Scientist: The target is a cytochrome from Enterobacteriaceae, perhaps one domain of it, and the binder is a nanobody. Numbering runs straight along each chain.
Target sequence: MTNETKPLTDFDQMMKDLSAENKPVEFGKYTFYVRPMTVAEYNIHTENDDKLSRDEETIFRCTMNKDGSQMFTNIEQVKLLNVQLRRVLIGNIAHLTLYIDPAVFEKK
Starting binder sequence: QVQLQESGGGLVQAGGSLKLSCTASGLTDDDYFLGWFRQIARKKREFVASILLSSSSTNYLDSVKGRFIISRDDAKNTLYLQMNSLKPEDTAVYYCAAIDWAFDDDDKGPKAYWGQGTQVTVSS

The two are predicted to dock like this:
């Protein structure tokens, strides 16, 4: 009897479903897609005291193409975004991240 | 000085509806999302619904999708939660929250501001 189960097939379908459900974010006539930060990415984000680079790195990691691939391949591309688009992207990423884990609101 | 005040809770029969309101003051920019959380007796406070101030994007707890509708009236600085098709399992204290997601210079992580809570009781 093999130890192999079908979690890889179910996991593969779950990952495709999650990528297809990346949240669309409208900016003018353009649509961007974002995902929440993982726990590890959230820790990196909150530990970074340089607010500009912190937000740029999070936008870089969490902005996706419609197909689920990462939209930006070089963080310098993020630095070219205008101020309003940066705020729209970071706000939506934060919204998705923080709603998932309410424990981050409770300081112990 | 964000301040939040809930109203609209009460007793309702299963299958009924209630509309909660939350007035919010002190929101000086759009770096917040507003939301509803609930605390079922002897359980942790859980997320119900939220709306991002800057884009009006919404999120819902899966078990309330299609039954609850979050909305706001910007002119009145008021957040609403329309709760339809209520079930006994929805019985909880409902809290309004404002979450500052932008991280102030002096803070470590996001800061949440909470209302006092309003009781919703759904009888069978």
């Amino acid at each position: 009897m093999t130890n192999e189960t079908k979690p890889l097939t179910d996991f593969d379908q779950m990952m495709k479903d999650l990528s297809a459900e990346n949240k669309p974010v409208e900016f003018g006539k353009y649509t961007f897609y974002v995902r929440p930060m993982t726990v590890a990415e959230y820790n990196i984000h909150t530990e970074n005291d340089d607010k500009l680079s912190r937000d740029e790195e999070t936008i870089f990691r969490c902005t996706m193409n419609k197909d689920g691939s990462q939209m930006f391949t070089n963080i310098e591309q993020v630095k070219l975004l205008n101020v309003q688009l940066r705020r729209v992207l970071i706000g939506n990423i934060a919204h998705l991240t923080l709603y998932i884990d309410p424990a981050v609101f409770e300081k112990k | 000085q964000v301040q939040l005040q809930e109203s609209g809770g009460g007793l309702v029969q299963a299958g009924g509806s209630l509309k909660l309101s939350c007035t919010a003051s002190g929101l000086t920019d759009d770096d917040y999302f507003l939301g509803w959380f609930r605390q079922i007796a002897r359980k942790k406070r859980e997320f119900v619904a939220s709306i991002l101030l800057s884009s009006s994007s919404t999120n819902y707890l899966d078990s309330v999708k299609g039954r609850f509708i979050i909305s706001r009236d910007d002119a009145k600085n008021t957040l609403y939660l329309q709760m339809n098709s209520l079930k006994p399992e929805d019985t909880a204290v409902y809290y309004c929250a404002a979450i500052d997601w932008a991280f102030d210079d002096d803070d470590k992580g996001p800061k949440a501001y909470w209302g006092q809570g309003t009781q919703v009781t759904v009888s069978s």
The structures and binding effects discussed here are all computed predictions, not laboratory measurements.

Scientist: Could you assess whether F33N plus I99V makes this a better or a worse binder? Phe33, in CDR1, packs on the target's His95, Leu98 and Phe105. Ile99, in CDR3, packs on the target's Phe105.

Colleague: A worse binder, by prediction, so the start remains the running best. The modelled complex has no placement worth trusting, so Asn33 and Val99 offer no contacts to read. Polar asparagine probably suits the greasy surface at Leu98 and Phe105 poorly, though the mutations came together.

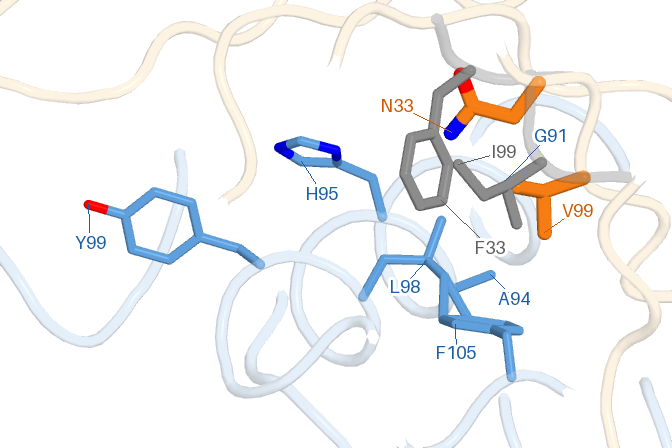
Close-up of F33N and I99V, with the old side chains gray, the new ones orange and target residues including His95, Leu98 and Phe105 blue. The close-ups each come from a single predicted structure, whose polar contacts are dashed; the description keeps to bonds found in a majority of the models.

Scientist: Is the S54I variant predicted to strengthen or weaken binding? Ser54, in CDR2, has no steady contact with the target.

Colleague: Predicted to strengthen it, by a large margin, so S54I is carried forward. Ile54 packs on the target's Arg87 and Val88. Elsewhere, the binder's Ser50 now packs on His95, and Asp104 gains a backbone hydrogen bond to Lys51. Isoleucine likely gives Val88 a greasy partner that small, polar serine cannot.

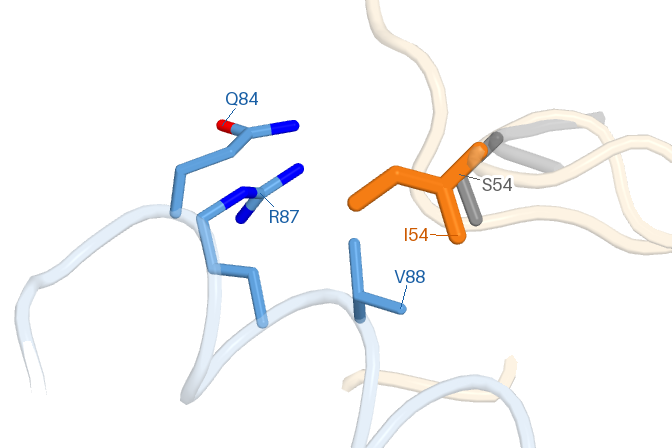
Close-up of S54I, with the target's Gln84, Arg87 and Val88 drawn.

Scientist: How do D107T and G109K, both in CDR3, affect the favourability of binding? Asp107 has no steady target contact, and Gly109 only grazes the target's Tyr42.

Colleague: It is predicted to go up, clearly, and both mutations join the running best. Neither Thr107 nor Lys109 holds a steady contact, so their own contacts don't explain the gain. Nearby, the binder's Lys108 forms a salt bridge with the target's Asp49, while Phe103 loses its packing on Arg54. That new pairing of opposite charges may be what helps.

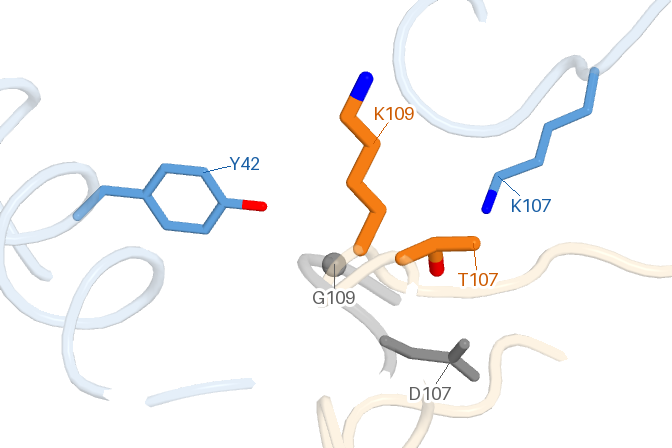
Close-up of D107T and G109K, with the target's Tyr42 and Lys107 drawn.

Scientist: Does L52M with S55A, both in CDR2, give a better or a worse binder? Leu52 packs on the target's Gly91, Asn92 and His95, and Ser55 hydrogen-bonds to Asn92.

Colleague: A much worse one, as predicted, so the running best stands. Met52 keeps Gly91 and Asn92 but loses His95, and Ala55 just skims Asn92. The binder's Thr58 also loses its backbone hydrogen bond to Lys23, although Ser57 gains one to that lysine. Alanine has no polar group to replace serine's hydrogen bond, which may contribute; the two mutations can't be separated.

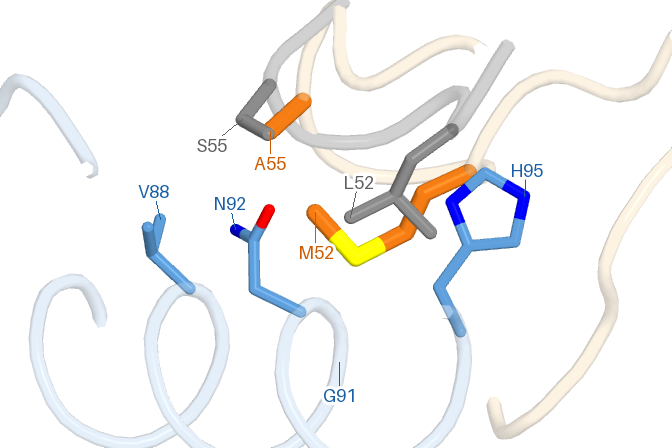
Close-up of L52M and S55A, with the target's Val88, Gly91, Asn92 and His95 drawn.

Scientist: Is the variant with L52D, I54L, S57G and N59Y predicted to strengthen or weaken binding? All are in CDR2. Leu52 packs on the target's Gly91, Asn92 and His95; Ile54 on Arg87 and Val88. Ser57 hydrogen-bonds to Asn92. Asn59 hydrogen-bonds to Lys23 and His95 and packs on Tyr99.

Colleague: Predicted to weaken it, heavily; none of the four is kept. Asp52 manages only a hydrogen bond to Asn92, and Gly57 has no steady contact. Leu54 still packs on Arg87 and Val88. Tyr59 packs on Lys23, Asn92, His95 and Leu96 and hydrogen-bonds to Asn92. The binder's Phe33 loses Leu98 and Tyr99. Charged aspartate is likely a poor stand-in for leucine's greasy packing, but the blame can't be divided.

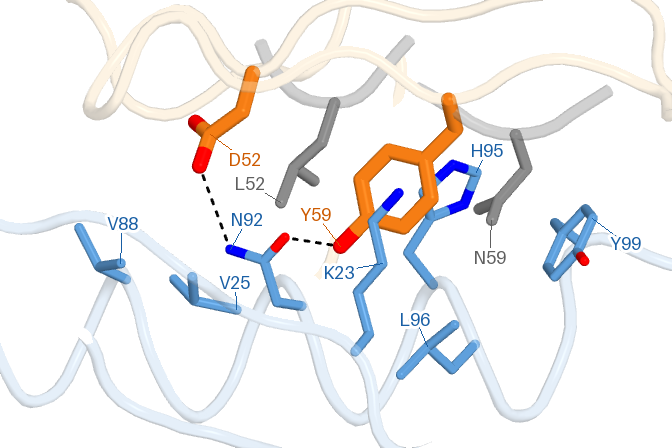
Close-up of N59Y and L52D, with target residues including Lys23, Asn92, His95 and Tyr99 drawn.

Scientist: What happens to the favourability of binding with D100N and W101Y in CDR3? Asp100 has no steady target contact; Trp101 packs on the target's Ile90, Gly91 and Ala94.

Colleague: It goes up, a plain predicted gain, and both mutations are carried forward. Tyr101 still packs on Gly91 and Ala94 but leaves Ile90, and Asn100 touches nothing steadily. Tyrosine may suit this spot by staying aromatic while being smaller, yet the contacts alone don't account for the improvement.

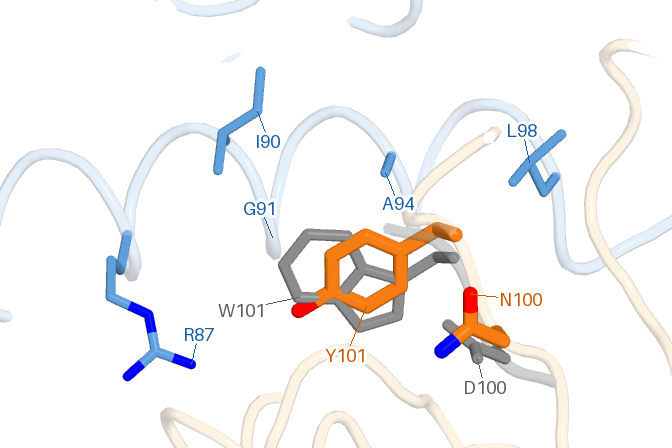
Close-up of W101Y and D100N, with target residues including Ile90, Gly91 and Ala94 drawn.

Scientist: Would F33R, I51V, I99Y and D104Q together make a better or a worse binder? Phe33 now packs on the target's His95, Leu98 and Tyr99. Ile51, in CDR2, grazes His95; Ile99 packs on Phe105; Asp104, in CDR3, has a salt bridge with Lys51.

Colleague: A far worse one, by prediction, and the running best is unchanged. The modelled placement is too uncertain to give new contacts for any of the four. Glutamine carries no charge to sustain the salt bridge with Lys51, which is one plausible cost among several.

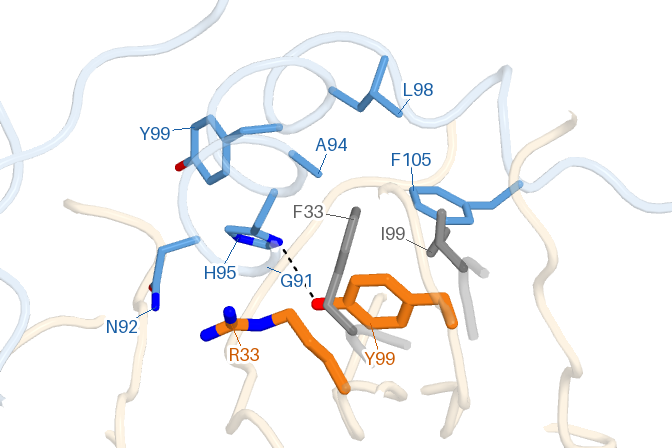
Close-up of F33R and I99Y, with target residues including His95, Leu98, Tyr99 and Phe105 drawn.

Scientist: Is S50N with F103Y predicted to strengthen or weaken binding? Ser50, in CDR2, hydrogen-bonds to and packs on the target's His95. Phe103, in CDR3, packs on Tyr42, His45 and Thr46.

Colleague: Predicted to weaken it, by a wide margin, so neither is adopted. Asn50 keeps the hydrogen bond to His95 but not the packing. Tyr103 leaves Tyr42 and His45, packs on Thr46 and Arg54, and hydrogen-bonds to Thr46's backbone. The binder's Thr58 also loses its backbone bond to Lys23. Tyrosine's added polar group may disturb the packing phenylalanine had, though asparagine could be equally at fault.

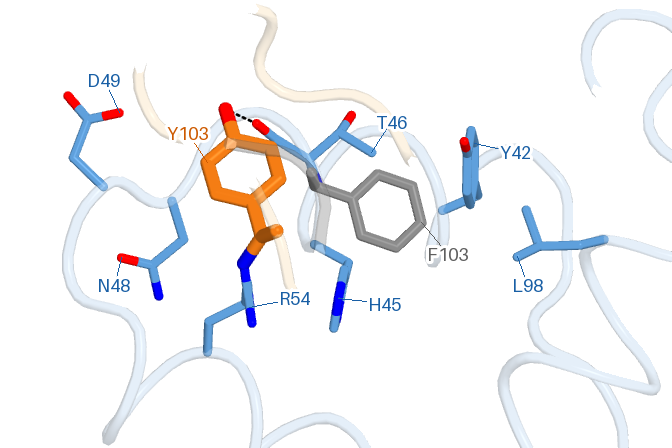
Close-up of F103Y, with target residues including Tyr42, His45, Thr46 and Arg54 drawn.

Scientist: How does I99V alone affect the favourability of binding? Ile99 packs on the target's Phe105.

Colleague: It is essentially unaffected in the predictions, and the running best keeps Ile99. Val99 still packs on Phe105, as might be expected from a side chain only slightly smaller and just as greasy. This hints that F33N did most of the harm in the first variant, although the surrounding design has changed since.

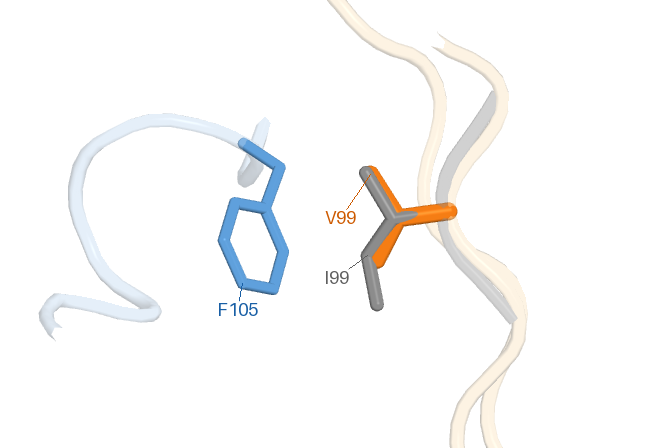
Close-up of I99V, with the target's Phe105 drawn.

Scientist: Does I54N with P110L turn out better or worse? Ile54 packs on the target's Arg87 and Val88; Pro110, in CDR3, packs on Leu98 and Phe105.

Colleague: Far worse, by prediction; the running best holds. Asn54 merely brushes Gln84 and Arg87, and Leu110 keeps Leu98 but loses Phe105. The binder's Asp30 gains a salt bridge with Arg87, while Phe33 loses Leu98 and Tyr99. Polar asparagine likely makes a poor partner for Val88, but P110L may share the cost.

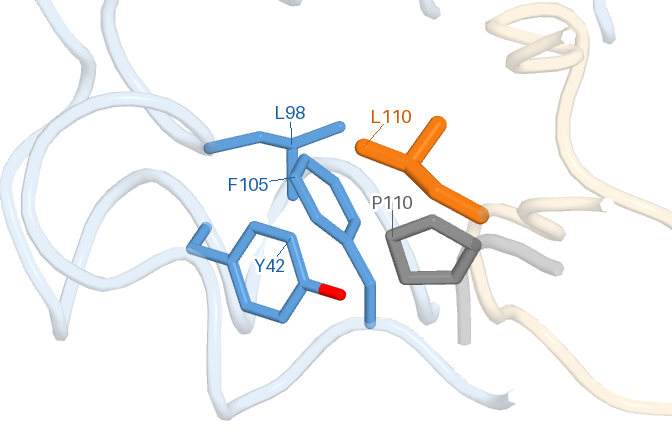
Close-up of P110L, with the target's Tyr42, Leu98 and Phe105 drawn.

Scientist: Is F33I with I99S predicted to strengthen or weaken binding? Phe33 packs on the target's His95, Leu98 and Tyr99, and Ile99 on Phe105.

Colleague: Predicted to weaken it, plainly though not drastically, so both are dropped. Ile33 keeps His95 and Leu98 but loses Tyr99. Ser99 still packs on Phe105, while the binder's Pro110 no longer does. Isoleucine has no aromatic ring to set against Tyr99, a possible reason, with I99S confounding it.

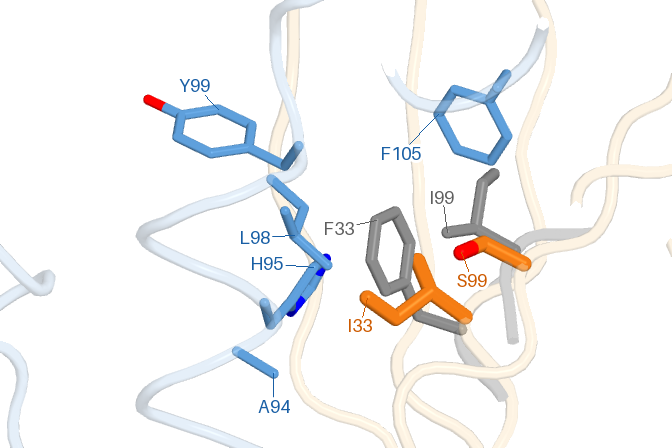
Close-up of F33I and I99S, with target residues including His95, Leu98, Tyr99 and Phe105 drawn.

Scientist: And the favourability of binding with I54M, T58E, K109Y and P110L? Ile54 packs on the target's Arg87 and Val88. Thr58, in CDR2, makes a backbone hydrogen bond to Lys23. Lys109 skims Val104 and Lys107, and Pro110 packs on Leu98 and Phe105.

Colleague: It goes down sharply, the predictions say, and nothing is carried forward. Met54 and Glu58 keep their predecessors' contacts. Tyr109 grazes Tyr42, Thr46 and Lys107. Leu110 loses Leu98, keeps Phe105 and gains a backbone hydrogen bond to Tyr42. Elsewhere, the binder's Ser55 loses its bond to Asn92. These changes don't clearly explain so large a drop.

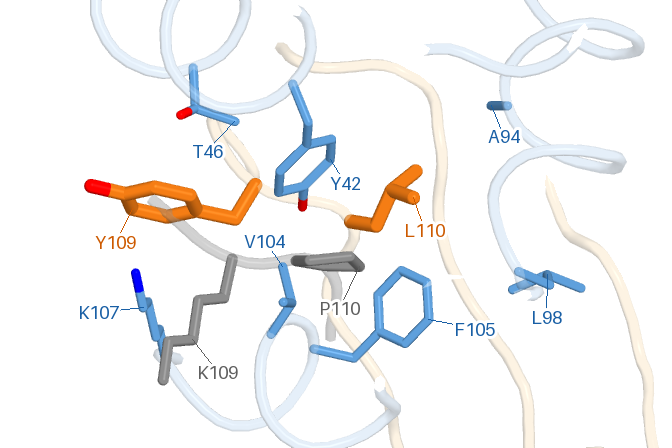
Close-up of P110L and K109Y, with target residues including Tyr42, Leu98, Phe105 and Lys107 drawn.

Scientist: Is the binder better or worse with S50D and I54F? Ser50 hydrogen-bonds to and packs on the target's His95; Ile54 packs on Arg87 and Val88.

Colleague: Much worse, as predicted, and the running best stays. The whole binder shifts on the target. Asp50 hydrogen-bonds to His95 and Tyr99, but Phe54 finds no steady contact. The binder's Arg87 partner changes from Asp31 to Asp30. Phenylalanine may simply be too bulky for isoleucine's place, though S50D could also drive the shift.

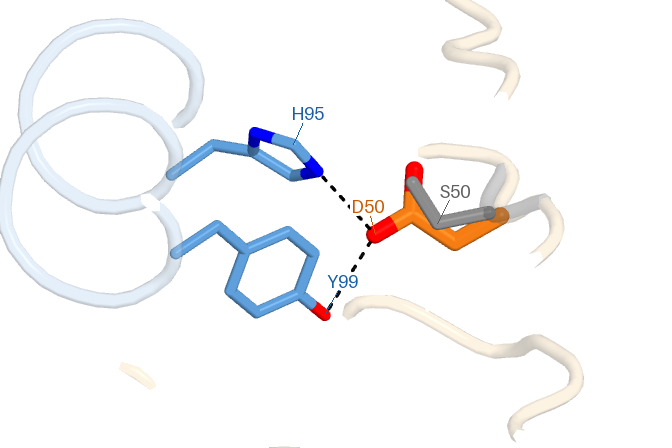
Close-up of S50D, with the old binder laid onto the new pose and the target's His95 and Tyr99 drawn.

Scientist: Is the variant with I54S, I99L, K109G and P110V predicted to strengthen or weaken binding? Ile54 packs on the target's Arg87 and Val88, Ile99 on Phe105, and Pro110 on Leu98 and Phe105. Lys109 brushes Val104 and Lys107.

Colleague: Predicted to weaken it greatly; all four are set aside. No reliable placement emerges, so the new contacts are unknown. I54S removes the greasy side chain facing Val88, a likely contributor, but the others can't be cleared.

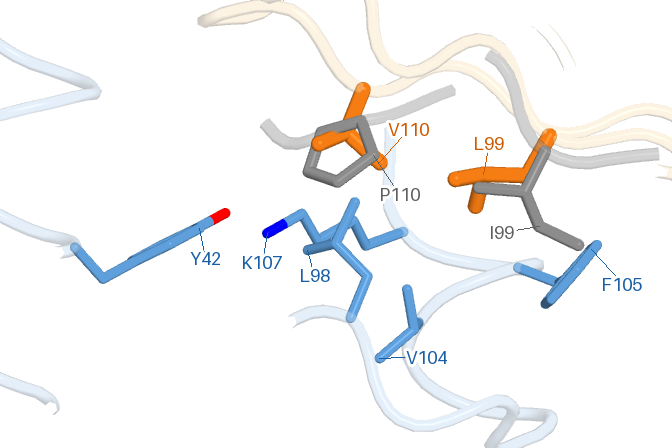
Close-up of P110V and I99L, with target residues including Leu98, Val104 and Phe105 drawn.

Scientist: How do F33V, T58L, A102S and F103L change the favourability of binding? Phe33 packs on the target's His95, Leu98 and Tyr99, and Phe103 on Tyr42, His45 and Thr46. Thr58 and Ala102, the latter in CDR3, make backbone hydrogen bonds to Lys23 and Arg54.

Colleague: It goes down, a plain predicted loss, so the running best is kept. Val33 retains only His95, and Leu58 barely meets that same histidine. Ser102 hydrogen-bonds to Lys51 instead of Arg54. Leu103 packs on His45, Thr46 and Arg54, without Tyr42. Valine is smaller than phenylalanine and probably covers less surface, but the mutations aren't separated.

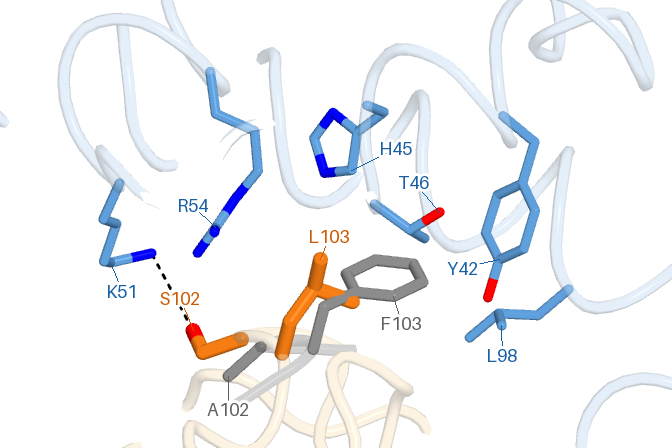
Close-up of F103L and A102S, with target residues including Tyr42, His45, Lys51 and Arg54 drawn.

Scientist: Do S55D, S57N, K108R and A112V make a better or a worse binder? Ser55 and Ser57 hydrogen-bond to the target's Asn92. Lys108 lightly touches Thr46 and Asp49, and Ala112, in CDR3, packs on Phe105.

Colleague: A better one, by a plain predicted margin, and all four are carried forward. Asp55 keeps the bond to Asn92; Asn57 keeps it too and adds one to Pro24's backbone. Arg108 packs on Thr46 and forms a salt bridge with Asp49. Val112 packs on Pro102 and Glu106, with a backbone hydrogen bond to Glu106. Opposite charges at Arg108 and Asp49 may help, but no single mutation earns the credit.

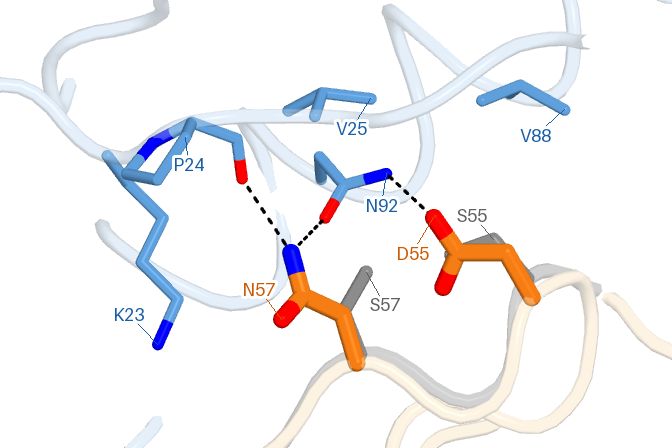
Close-up of S57N and S55D, with target residues including Lys23, Pro24 and Asn92 drawn.

Scientist: Is I99V with K111T predicted to strengthen or weaken binding? Ile99 now packs on the target's Pro102, and Lys111, in CDR3, grazes Glu106.

Colleague: Neither; predicted binding stays about the same, and the running best is retained. Val99 still packs on Pro102, and Thr111 still just grazes Glu106. With the contacts preserved, a comparable result is unsurprising.

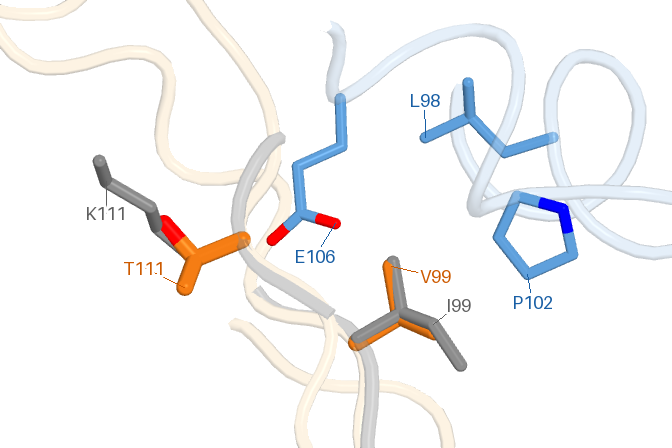
Close-up of I99V and K111T, with the target's Leu98, Pro102 and Glu106 drawn.

Scientist: Which design is best overall?

Colleague: The one carrying S54I, D107T, G109K, D100N, W101Y, S55D, S57N, K108R and A112V. It is predicted to bind far better than the start.
Final binder sequence: QVQLQESGGGLVQAGGSLKLSCTASGLTDDDYFLGWFRQIARKKREFVASILLIDSNTNYLDSVKGRFIISRDDAKNTLYLQMNSLKPEDTAVYYCAAINYAFDDDTRKPKVYWGQGTQVTVSS

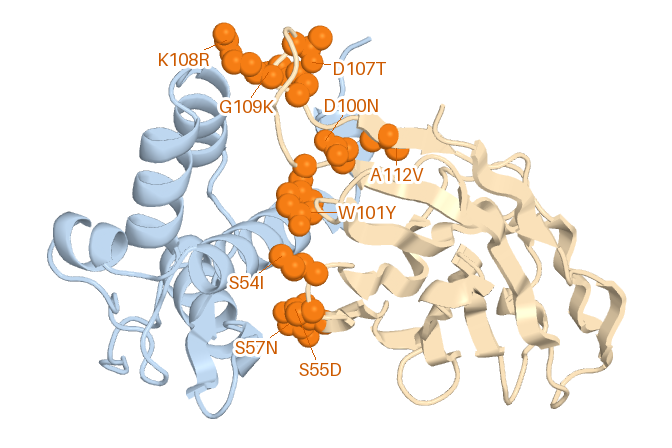
The whole final complex, with the target pale blue, the binder pale orange and the side chains that differ from the start shown as orange spheres.

Scientist: So what does this target want from a binder?

Colleague: The predictions favor a greasy core with polar and charged contacts around it. At 54, they favor isoleucine against Arg87 and Val88: S54I helped greatly by itself, and every later replacement sat in a losing group. At 33, keep phenylalanine for His95, Leu98 and Tyr99; Asn, Arg, Ile and Val all came with losses, though never alone. Position 99 accepts isoleucine or valine equally.

Leu52, Phe103 and Pro110 also look worth keeping as greasy contacts, and Ser50 as a small polar partner for His95. Their replacements appeared only in losing groups, so the evidence is shared. Tyrosine at 101 is favored together with D100N.

Around that core, polar side chains at 55 and 57 suit Asn92, with Asp and Asn the current choices. Asp104 suits Lys51, and Arg108 suits Asp49. Avoid polar or charged residues at 33, loss of the greasy side chain at 54, and loss of the negative charge at 104, bearing in mind that this last was tested only among other mutations.